A binder to this site on the DUF6894 domain-containing protein from Erythrobacteraceae faces a mixed chemical problem. It has to cover nonpolar side chains on a strand and a nearby helix, offer hydrogen bonds to exposed backbone, and accommodate charges of both signs.

The target sequence is: MPDFRFFLERGNMRSREVSFDLPDLSVVGHVAKQFARQHAAREIGTGHLNLAQEVTVLDCTDAVVARYPLADFLCVE

The starting binder, a nanobody, is: QVQLQESGGGLVQAGGSLRLSCAASGSISNFNNLGWYRQAPGKEREFVAAIFKDGSTSYRDSVKGRFTISRDNAKNTVYLQMNSLKPEDTAVYYCAAMRWTAFSNDRYWGQGTQVTVSS

The two are predicted to dock like this:
């Protein structure tokens, strides 16, 4: 199965990459949403949440195949 | 329910140019990923280019500097300008659009348009 790498970034700051072997691009969005929400939950636990971050997804050639604003995955009221 | 329809493919000599269009049946302004993929006979579908909600773009290394992705939200259309075409660019080109939000998990593909580059 193809390998995809996920991380959060804002400007020059980026998180550690997390890798998943996924069947194809059809599931990348589901994984990106879950990854982002888990990260946001950890940030809230420290009293901080940076909504300016984006999830970036790389394929095995290091091409950016997807990018999602973290704020798009959340409903904040 | 959004439908995508590609157009602008055809036969072109090496070194030539083509502009692909992907017309959407609804608004694309809320899509966070719009892209082009291609598939040559007997090969797997491969990433070509993407444009993201923040306006940034990404390209497969083999097409950088030759291909340009753009979008026109008023026309609900995504474009791929292909310059300096090579025989290895021969493929069916597919448009894809994705809207992944707190409430939506939408992914749409077009039917594809054939690009053939003769030597």
């Amino acid at each position: 199965m193809p390998d995809f790498r996920f991380f959060l970034e804002r400007g020059n700051m980026r998180s550690r990459e997390v890798s998943f072997d996924l069947p194809d691009l059809s599931v990348v969005g589901h994984v990106a949403k879950q990854f982002a929400r888990q990260h946001a939950a950890r940030e809230i636990g420290t009293g901080h949440l940076n909504l300016a971050q984006e999830v970036t997804v790389l394929d095995c050639t290091d091409a950016v195949v997807a990018r999602y604003p973290l704020a798009d995955f959340l409903c904040v009221e | 329910q959004v439908q995508l329809q590609e157009s602008g493919g055809g036969l072109v000599q090496a070194g030539g140019s083509l502009r692909l269009s992907c017309a959407a049946s609804g608004s694309i302004s809320n899509f966070n990923n719009l892209g082009w993929y291609r598939q040559a006979p007997g090969k797997e579908r491969e990433f070509v280019a993407a444009i993201f909600k923040d306006g940034s773009t990404s390209y497969r290394d083999s097409v950088k500097g030759r291909f340009t992705i753009s979008r026109d939200n008023a026309k609900n259309t995504v474009y791929l300008q292909m310059n300096s075409l090579k025989p290895e660019d021969t493929a069916v080109y597919y448009c894809a659009a994705m809207r992944w939000t707190a409430f939506s998990n939408d992914r749409y593909w077009g039917q594809g348009t054939q690009v053939t580059v003769s030597s």

All structures and binding effects here are inferred by computation, not observed in experiments. Numbering runs sequentially along each chain rather than following an antibody scheme. Substitutions are always in the binder, and each design is compared with its parent, the best design so far.

## Design 1

Q: Phe52 in CDR2 lies across target residues Val64 to Arg67, and Trp100 in CDR3 meets target Gly29, His30, Tyr68 and Phe73. What do Phe52→Asp and Trp100→Gln do?

A: The design ranks far worse, with no reliable binding pose. Replacing two aromatic side chains with polar ones probably sacrifices nonpolar packing, though their effects cannot be separated.

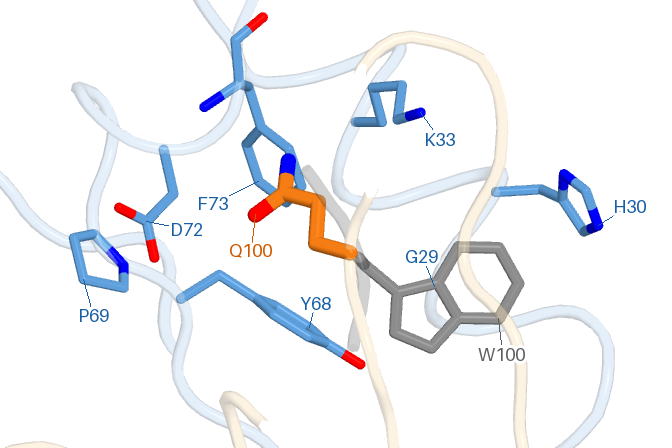
Trp100→Gln, with the old side chain gray, the new one orange, and target residues including Gly29, His30, Tyr68 and Phe73 blue. Dashes in these pictures mark polar contacts in a single prediction; the text counts only contacts that most of the models share.

## Design 2

Q: Asn33 in CDR1 touches target Ala66 and Tyr68 and hydrogen-bonds to the backbone of Arg67 between them. Tyr59 in CDR2 grazes target Ala63. How does Asn33→Tyr with Tyr59→Ile fare?

A: It is a far poorer predicted binder, and its placement is uncertain. A bulky ring may be unable to reproduce asparagine's backbone bond, although the change at 59 could also contribute.

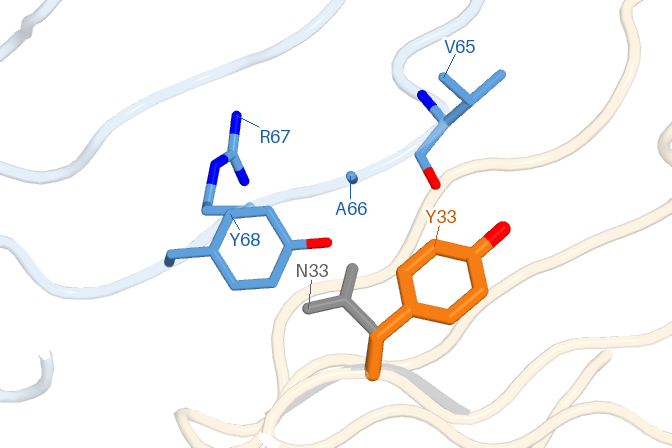
Asn33→Tyr overlaid on the parent's pose, beside target Val65 to Tyr68.

## Design 3

Q: Asn33→Ser shortens that same side chain. It comes with Thr101→Gln in CDR3, where the binder's backbone hydrogen-bonds to target Lys33. What follows?

A: The pair is predicted to be very damaging, and no dependable pose emerges. Serine may be too short to reach the target's backbone, or glutamine may disturb CDR3.

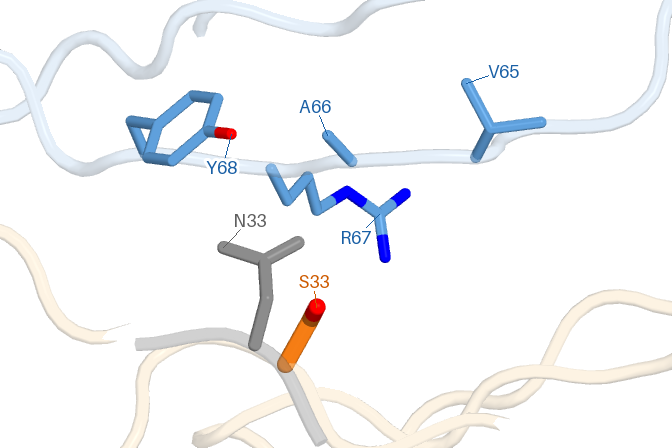
Asn33→Ser beside target Val65, Ala66, Arg67 and Tyr68.

## Design 4

Q: Ala102 in CDR3 touches target Phe73 and Leu74, while its backbone bonds to target Arg37 and Asp72. What happens when Ala102→Tyr accompanies Asn33→Glu at the target's strand?

A: The modelled interface deteriorates. The binder shifts, Glu33 finds no steady partner, Tyr102 rests on target Arg42, and binder Phe103 leaves target Cys75. One or both larger side chains may not fit the original arrangement.

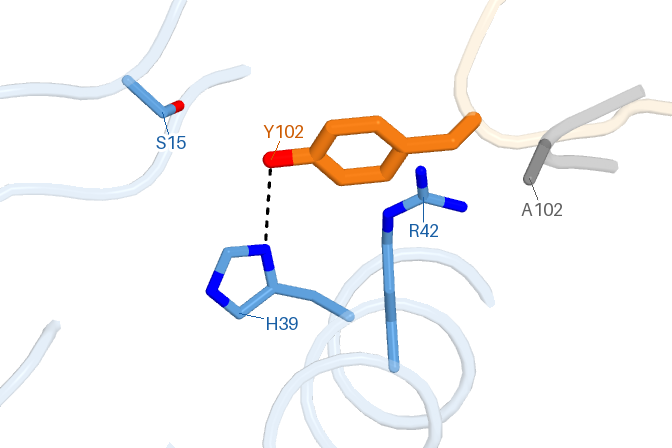
Ala102→Tyr near target Ser15, His39 and Arg42, with the parent overlaid on this design's pose.

## Design 5

Q: Ser58 in CDR2 sits against target Val64 and hydrogen-bonds to its backbone. What does Ser58→Arg do alone?

A: The design underperforms badly in silico. Arg58 still touches target Val64, but the hydrogen bond is gone and the binder docks differently. A short hydroxyl side chain probably suits this close approach better than a long, charged one.

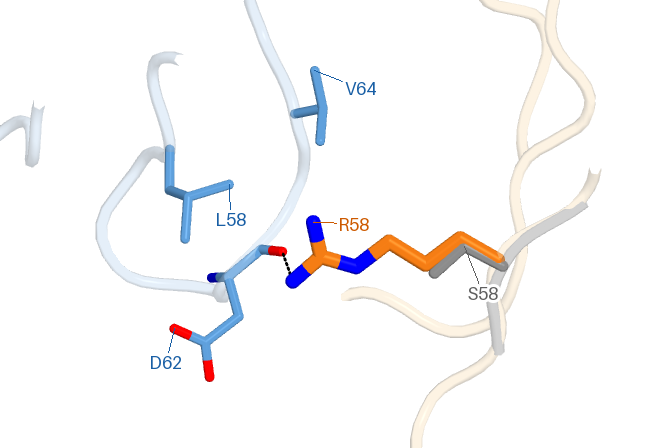
Ser58→Arg near target Leu58, Asp62 and Val64, with the parent overlaid on this design's pose.

## Design 6

Q: Ser104 in CDR3 only brushes target Lys33. What is the effect of Ser104→Gly?

A: The design ranks far worse and cannot be placed with confidence. So slight a contact does not explain this. Glycine's extra backbone freedom may make the loop's binding shape harder to hold.

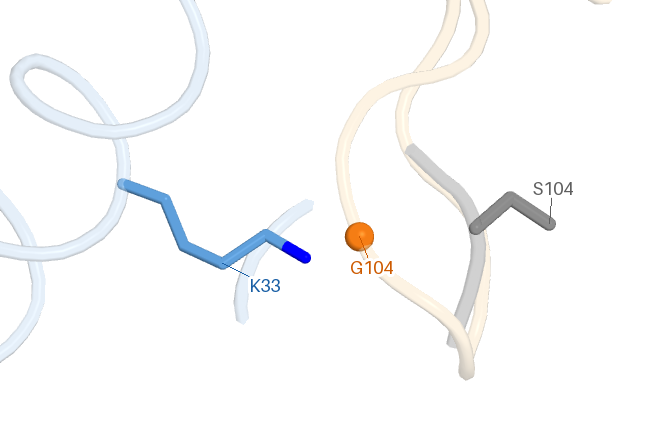
Ser104→Gly overlaid on the parent's pose, beside target Lys33.

## Design 7

Q: Asp54 in CDR2 touches target Glu54, bringing two negative charges together. How does Asp54→Ile fare?

A: It gives a much poorer predicted binder with no settled pose, which the contacts do not account for. Aspartate often stabilizes turns, so a branched, nonpolar replacement may cost more in loop shape than it saves in repulsion.

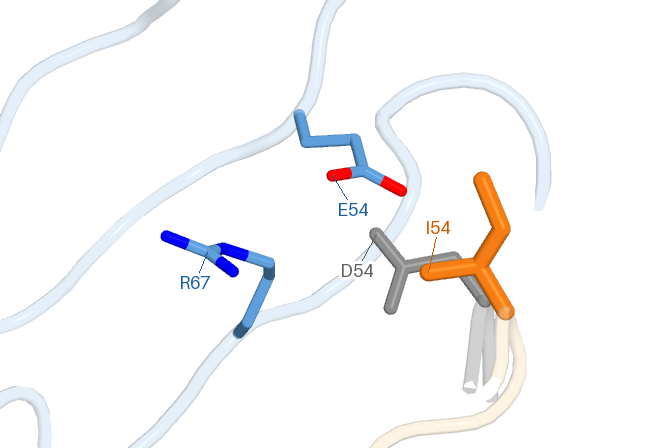
Asp54→Ile overlaid on the parent's pose, beside target Glu54 and Arg67.

## Design 8

Q: Binder Phe52 covers target Val64 to Arg67, and Asn105 in CDR3 hydrogen-bonds to target Lys33. What comes of Phe52→Met with Asn105→Phe?

A: The combination is predicted to be severely damaging, leaving the docking uncertain. Methionine lacks a flat ring, and phenylalanine cannot accept asparagine's hydrogen bond. Either loss could be responsible.

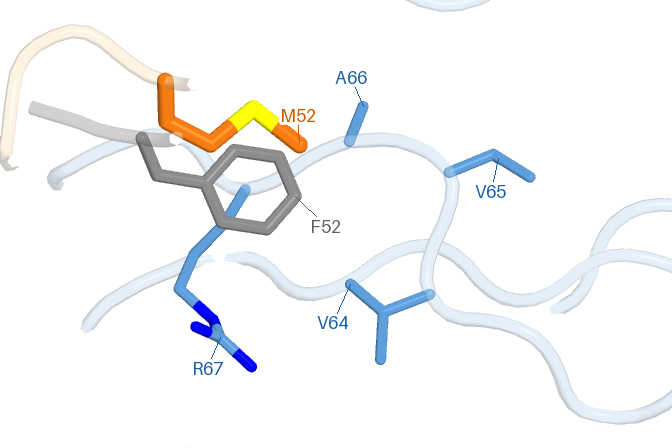
Phe52→Met beside target Val64, Val65, Ala66 and Arg67.

## Design 9

Q: Binder Trp100 contacts target Gly29, His30, Tyr68 and Phe73. What does Trp100→Phe do?

A: The modelled interface improves, and this design becomes the parent. Phe100 keeps all those partners except Phe73. Binder Asn32 gains a hydrogen bond to target Asp72, and the backbone of binder Ser104 gains one to target Lys33. The smaller side chain may let the surrounding loops settle closer.

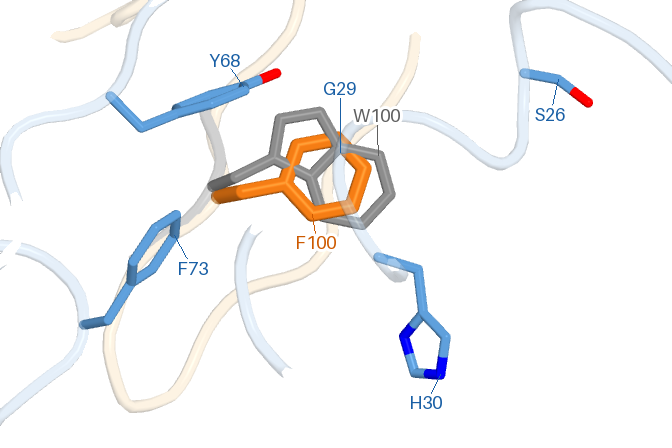
Trp100→Phe among target Ser26, Gly29, His30, Tyr68 and Phe73.

## Design 10

Q: Binder Phe52 and Ser58 both meet the target segment around Val64, the serine bonding to its backbone. How do Phe52→Arg and Ser58→Arg fare together?

A: The design ranks far worse, without a trustworthy pose. Ser58→Arg was very damaging alone in Design 5 and may suffice here. Arg52 could add repulsion from target Arg67.

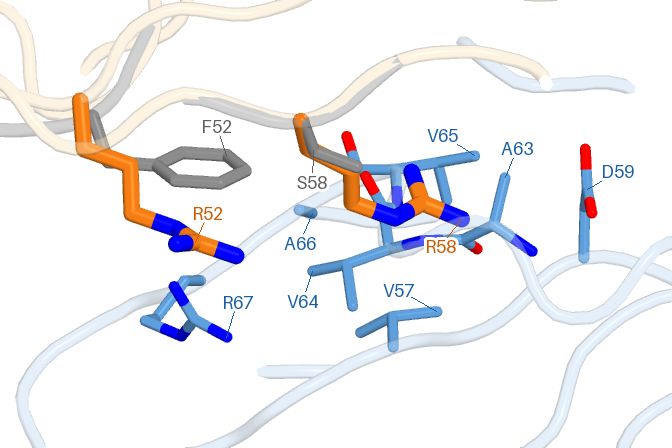
Phe52→Arg and Ser58→Arg overlaid on the parent's pose, near target Val57, Asp59 and Ala63 to Arg67.

## Design 11

Q: Phe52→Tyr adds a hydroxyl to the ring on the target's strand, while Phe103→Val shrinks the CDR3 residue touching target Cys75. What results?

A: The design greatly underperforms in silico and has no well-defined placement. The hydroxyl may crowd the strand, or valine's branching may alter CDR3. Neither is tested alone.

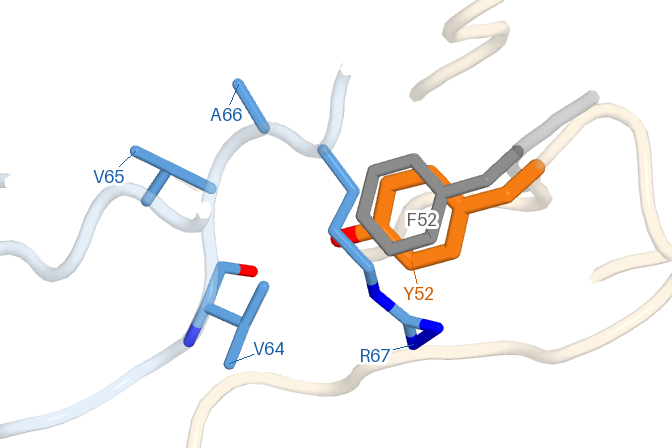
Phe52→Tyr beside target Val64 to Arg67.

## Design 12

Q: Binder Thr101 and Ser104 both hydrogen-bond to target Lys33 through their backbones. What do Thr101→Ile and Ser104→Arg do?

A: The modelled interface deteriorates sharply. Neither new residue holds a steady contact, and binder Phe100 and Asn105 rearrange along the helix. Binder Asn33 loses target Tyr68, and binder Lys53 loses its salt bridge to target Asp72. Side chains probably influence the loop shape that backbone bonds require, and arginine may also repel the target's lysine.

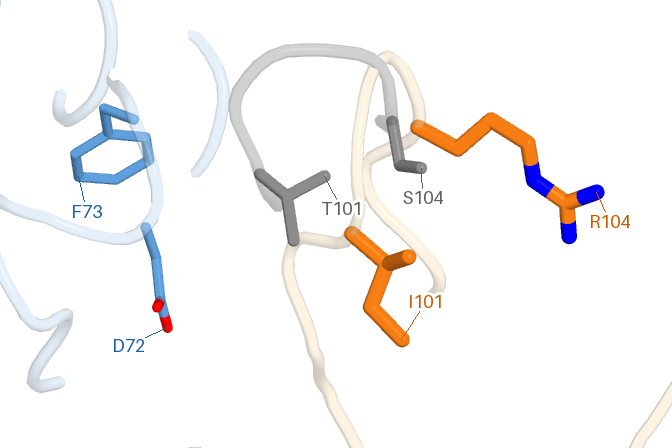
Thr101→Ile and Ser104→Arg, with target Asp72 and Phe73.

## Design 13

Q: In CDR3, Phe103 touches target Cys75, while Arg107 lies against target Ser26 and bonds to its backbone. How does Phe103→Tyr with Arg107→Leu fare?

A: It is a better predicted binder, and both substitutions carry forward. Tyr103 retains target Cys75, while Leu107 covers target Leu25 and Ser26. Binder Met98, Phe100 and Thr101 gain contacts with target Tyr68, Ser26 and Asp72, respectively, although binder Ala102 loses its bond to target Arg37. Nonpolar packing between the leucines is a plausible reason, but neither substitution is isolated.

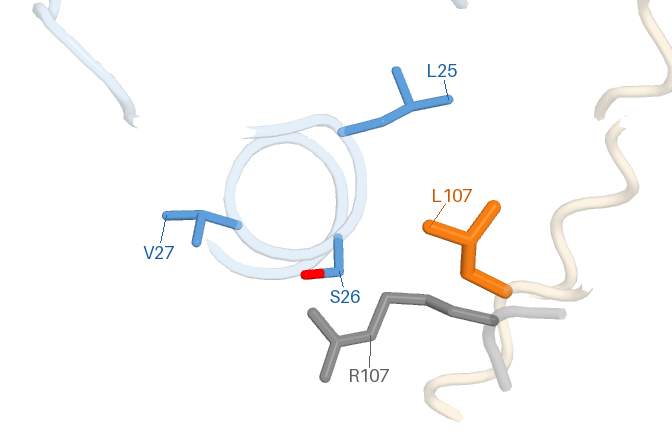
Arg107→Leu beside target Leu25, Ser26 and Val27.

## Design 14

Q: Binder Tyr103 rests on target Cys75. What is the effect of Tyr103→Glu?

A: It is predicted to be tolerated, ranking about level, so the parent stays. Glu103 still touches the cysteine, though binder Met98 loses target Tyr68. The contact at 103 apparently does not need a ring.

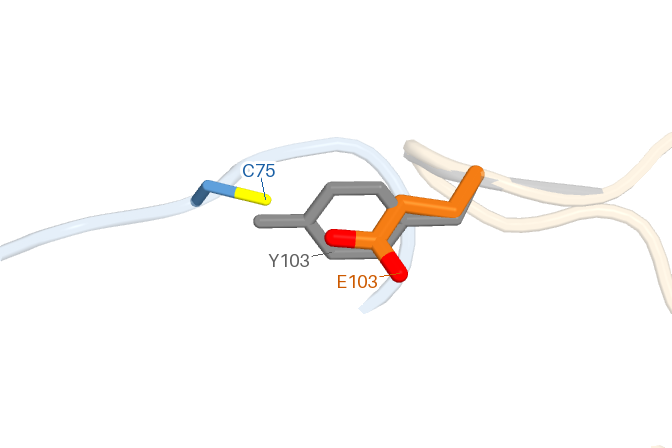
Tyr103→Glu beside target Cys75.

## Design 15

Q: Asn32 in CDR1 touches target Tyr68. What does Asn32→Tyr do?

A: The design ranks about the same and is not carried forward. Tyr32 hydrogen-bonds to target Glu54 and lies against target Arg67 and Pro69, but binder Lys53 loses its salt bridge to target Asp72. Gains and losses may cancel.

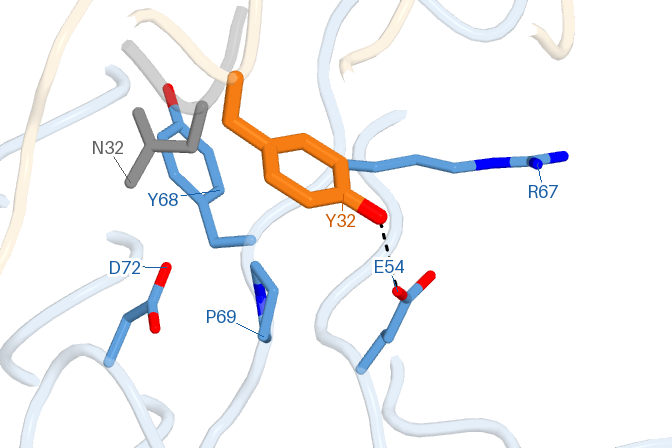
Asn32→Tyr among target Glu54, Arg67, Tyr68, Pro69 and Asp72.

## Design 16

Q: Binder Phe100 contacts target Ser26, Gly29, His30 and Tyr68. How does Phe100→Ser fare?

A: It roughly matches the parent in silico, and the parent is retained. Ser100 bonds to the backbone of target Gly29 and touches target Tyr68 and Phe73. Binder Ala102 and Asn105 gain hydrogen bonds, while some neighboring packing disappears. Polar contacts seem to compensate for the missing ring.

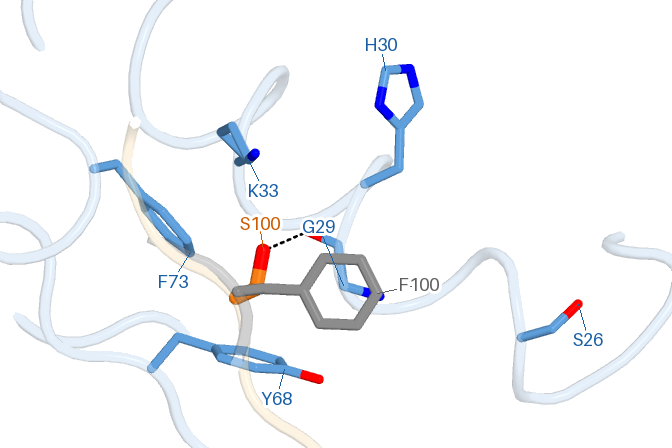
Phe100→Ser among target Ser26, Gly29, His30, Lys33, Tyr68 and Phe73.

## Design 17

Q: Binder Asn33 still touches target Ala66 and Tyr68 and bonds to the backbone between them. What does Asn33→Trp do alone?

A: The result is a far poorer predicted binder with no convincing pose. The indole probably cannot fit against the strand while preserving that bond. This also suggests that position 33 contributes to the losses in Designs 2 to 4.

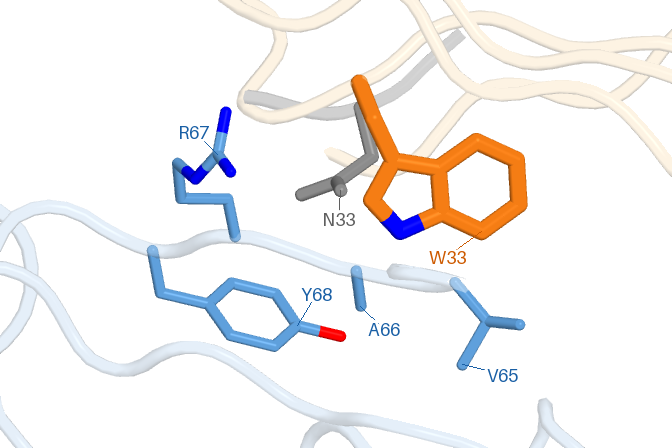
Asn33→Trp beside target Val65 to Tyr68.

## Design 18

Q: Binder Ser58 bonds to the backbone of target Val64, while binder Asn105 touches target His30 and bonds to target Lys33. What follows from Ser58→Glu with Asn105→Trp?

A: The design ranks far worse, and its docking is unresolved. Glutamate is longer than serine and normally cannot donate a hydrogen bond, while tryptophan lacks asparagine's accepting oxygen. Either mismatch could explain the result.

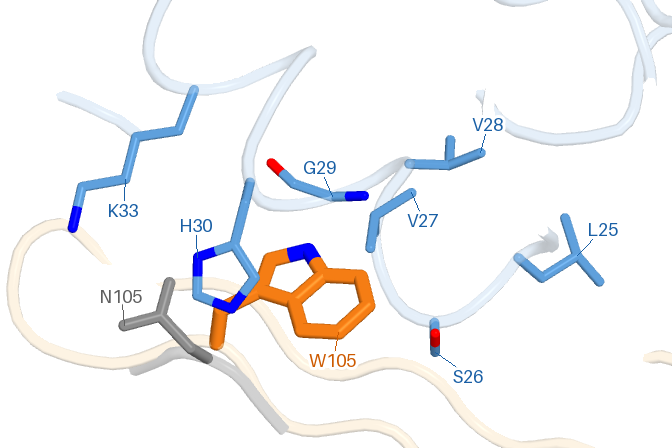
Asn105→Trp beside target Leu25 to His30 and Lys33.

## What the predictions favor

Design 13 is the best overall. With Trp100→Phe, Phe103→Tyr and Arg107→Leu, it ranks far better than the start and has a confidently modelled interface.

Its sequence is: QVQLQESGGGLVQAGGSLRLSCAASGSISNFNNLGWYRQAPGKEREFVAAIFKDGSTSYRDSVKGRFTISRDNAKNTVYLQMNSLKPEDTAVYYCAAMRFTAYSNDLYWGQGTQVTVSS

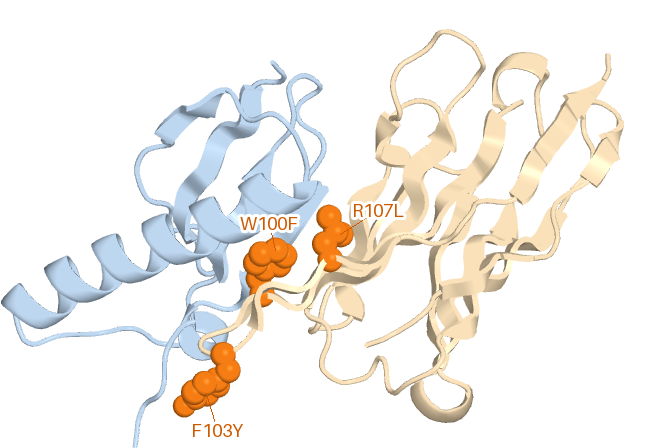
The final complex, with the target pale blue, the binder pale orange, and side chains that differ from the start as orange spheres.

Along the target's strand, the predictions favor short polar side chains that bond to backbone, namely binder Asn33 and Ser58. A single bulky substitution at either is predicted to be very damaging. Binder Phe52 supplies a flat nonpolar face beside them. Every design replacing it ranks far worse, although each carries a second substitution.

At the target's helix, the predictions favor something smaller than tryptophan at binder position 100, where phenylalanine and serine fare similarly. The best design surrounds target Leu25 with binder Tyr37, Met98, Leu107 and Trp109, and offers target Lys33 hydrogen bonds from binder Asn105 and the backbones of Thr101 and Ser104. Small Ala102 in the same loop pairs backbone to backbone with target Asp72.

Binder positions 32 and 103 allow some variety, accepting tyrosine and glutamate, respectively. The predictions argue against crowding the backbone hydrogen bonds, placing glycine at 104, or trading binder Asp54 for isoleucine, since even a residue with slight or seemingly unfavorable contacts may be holding a loop in shape.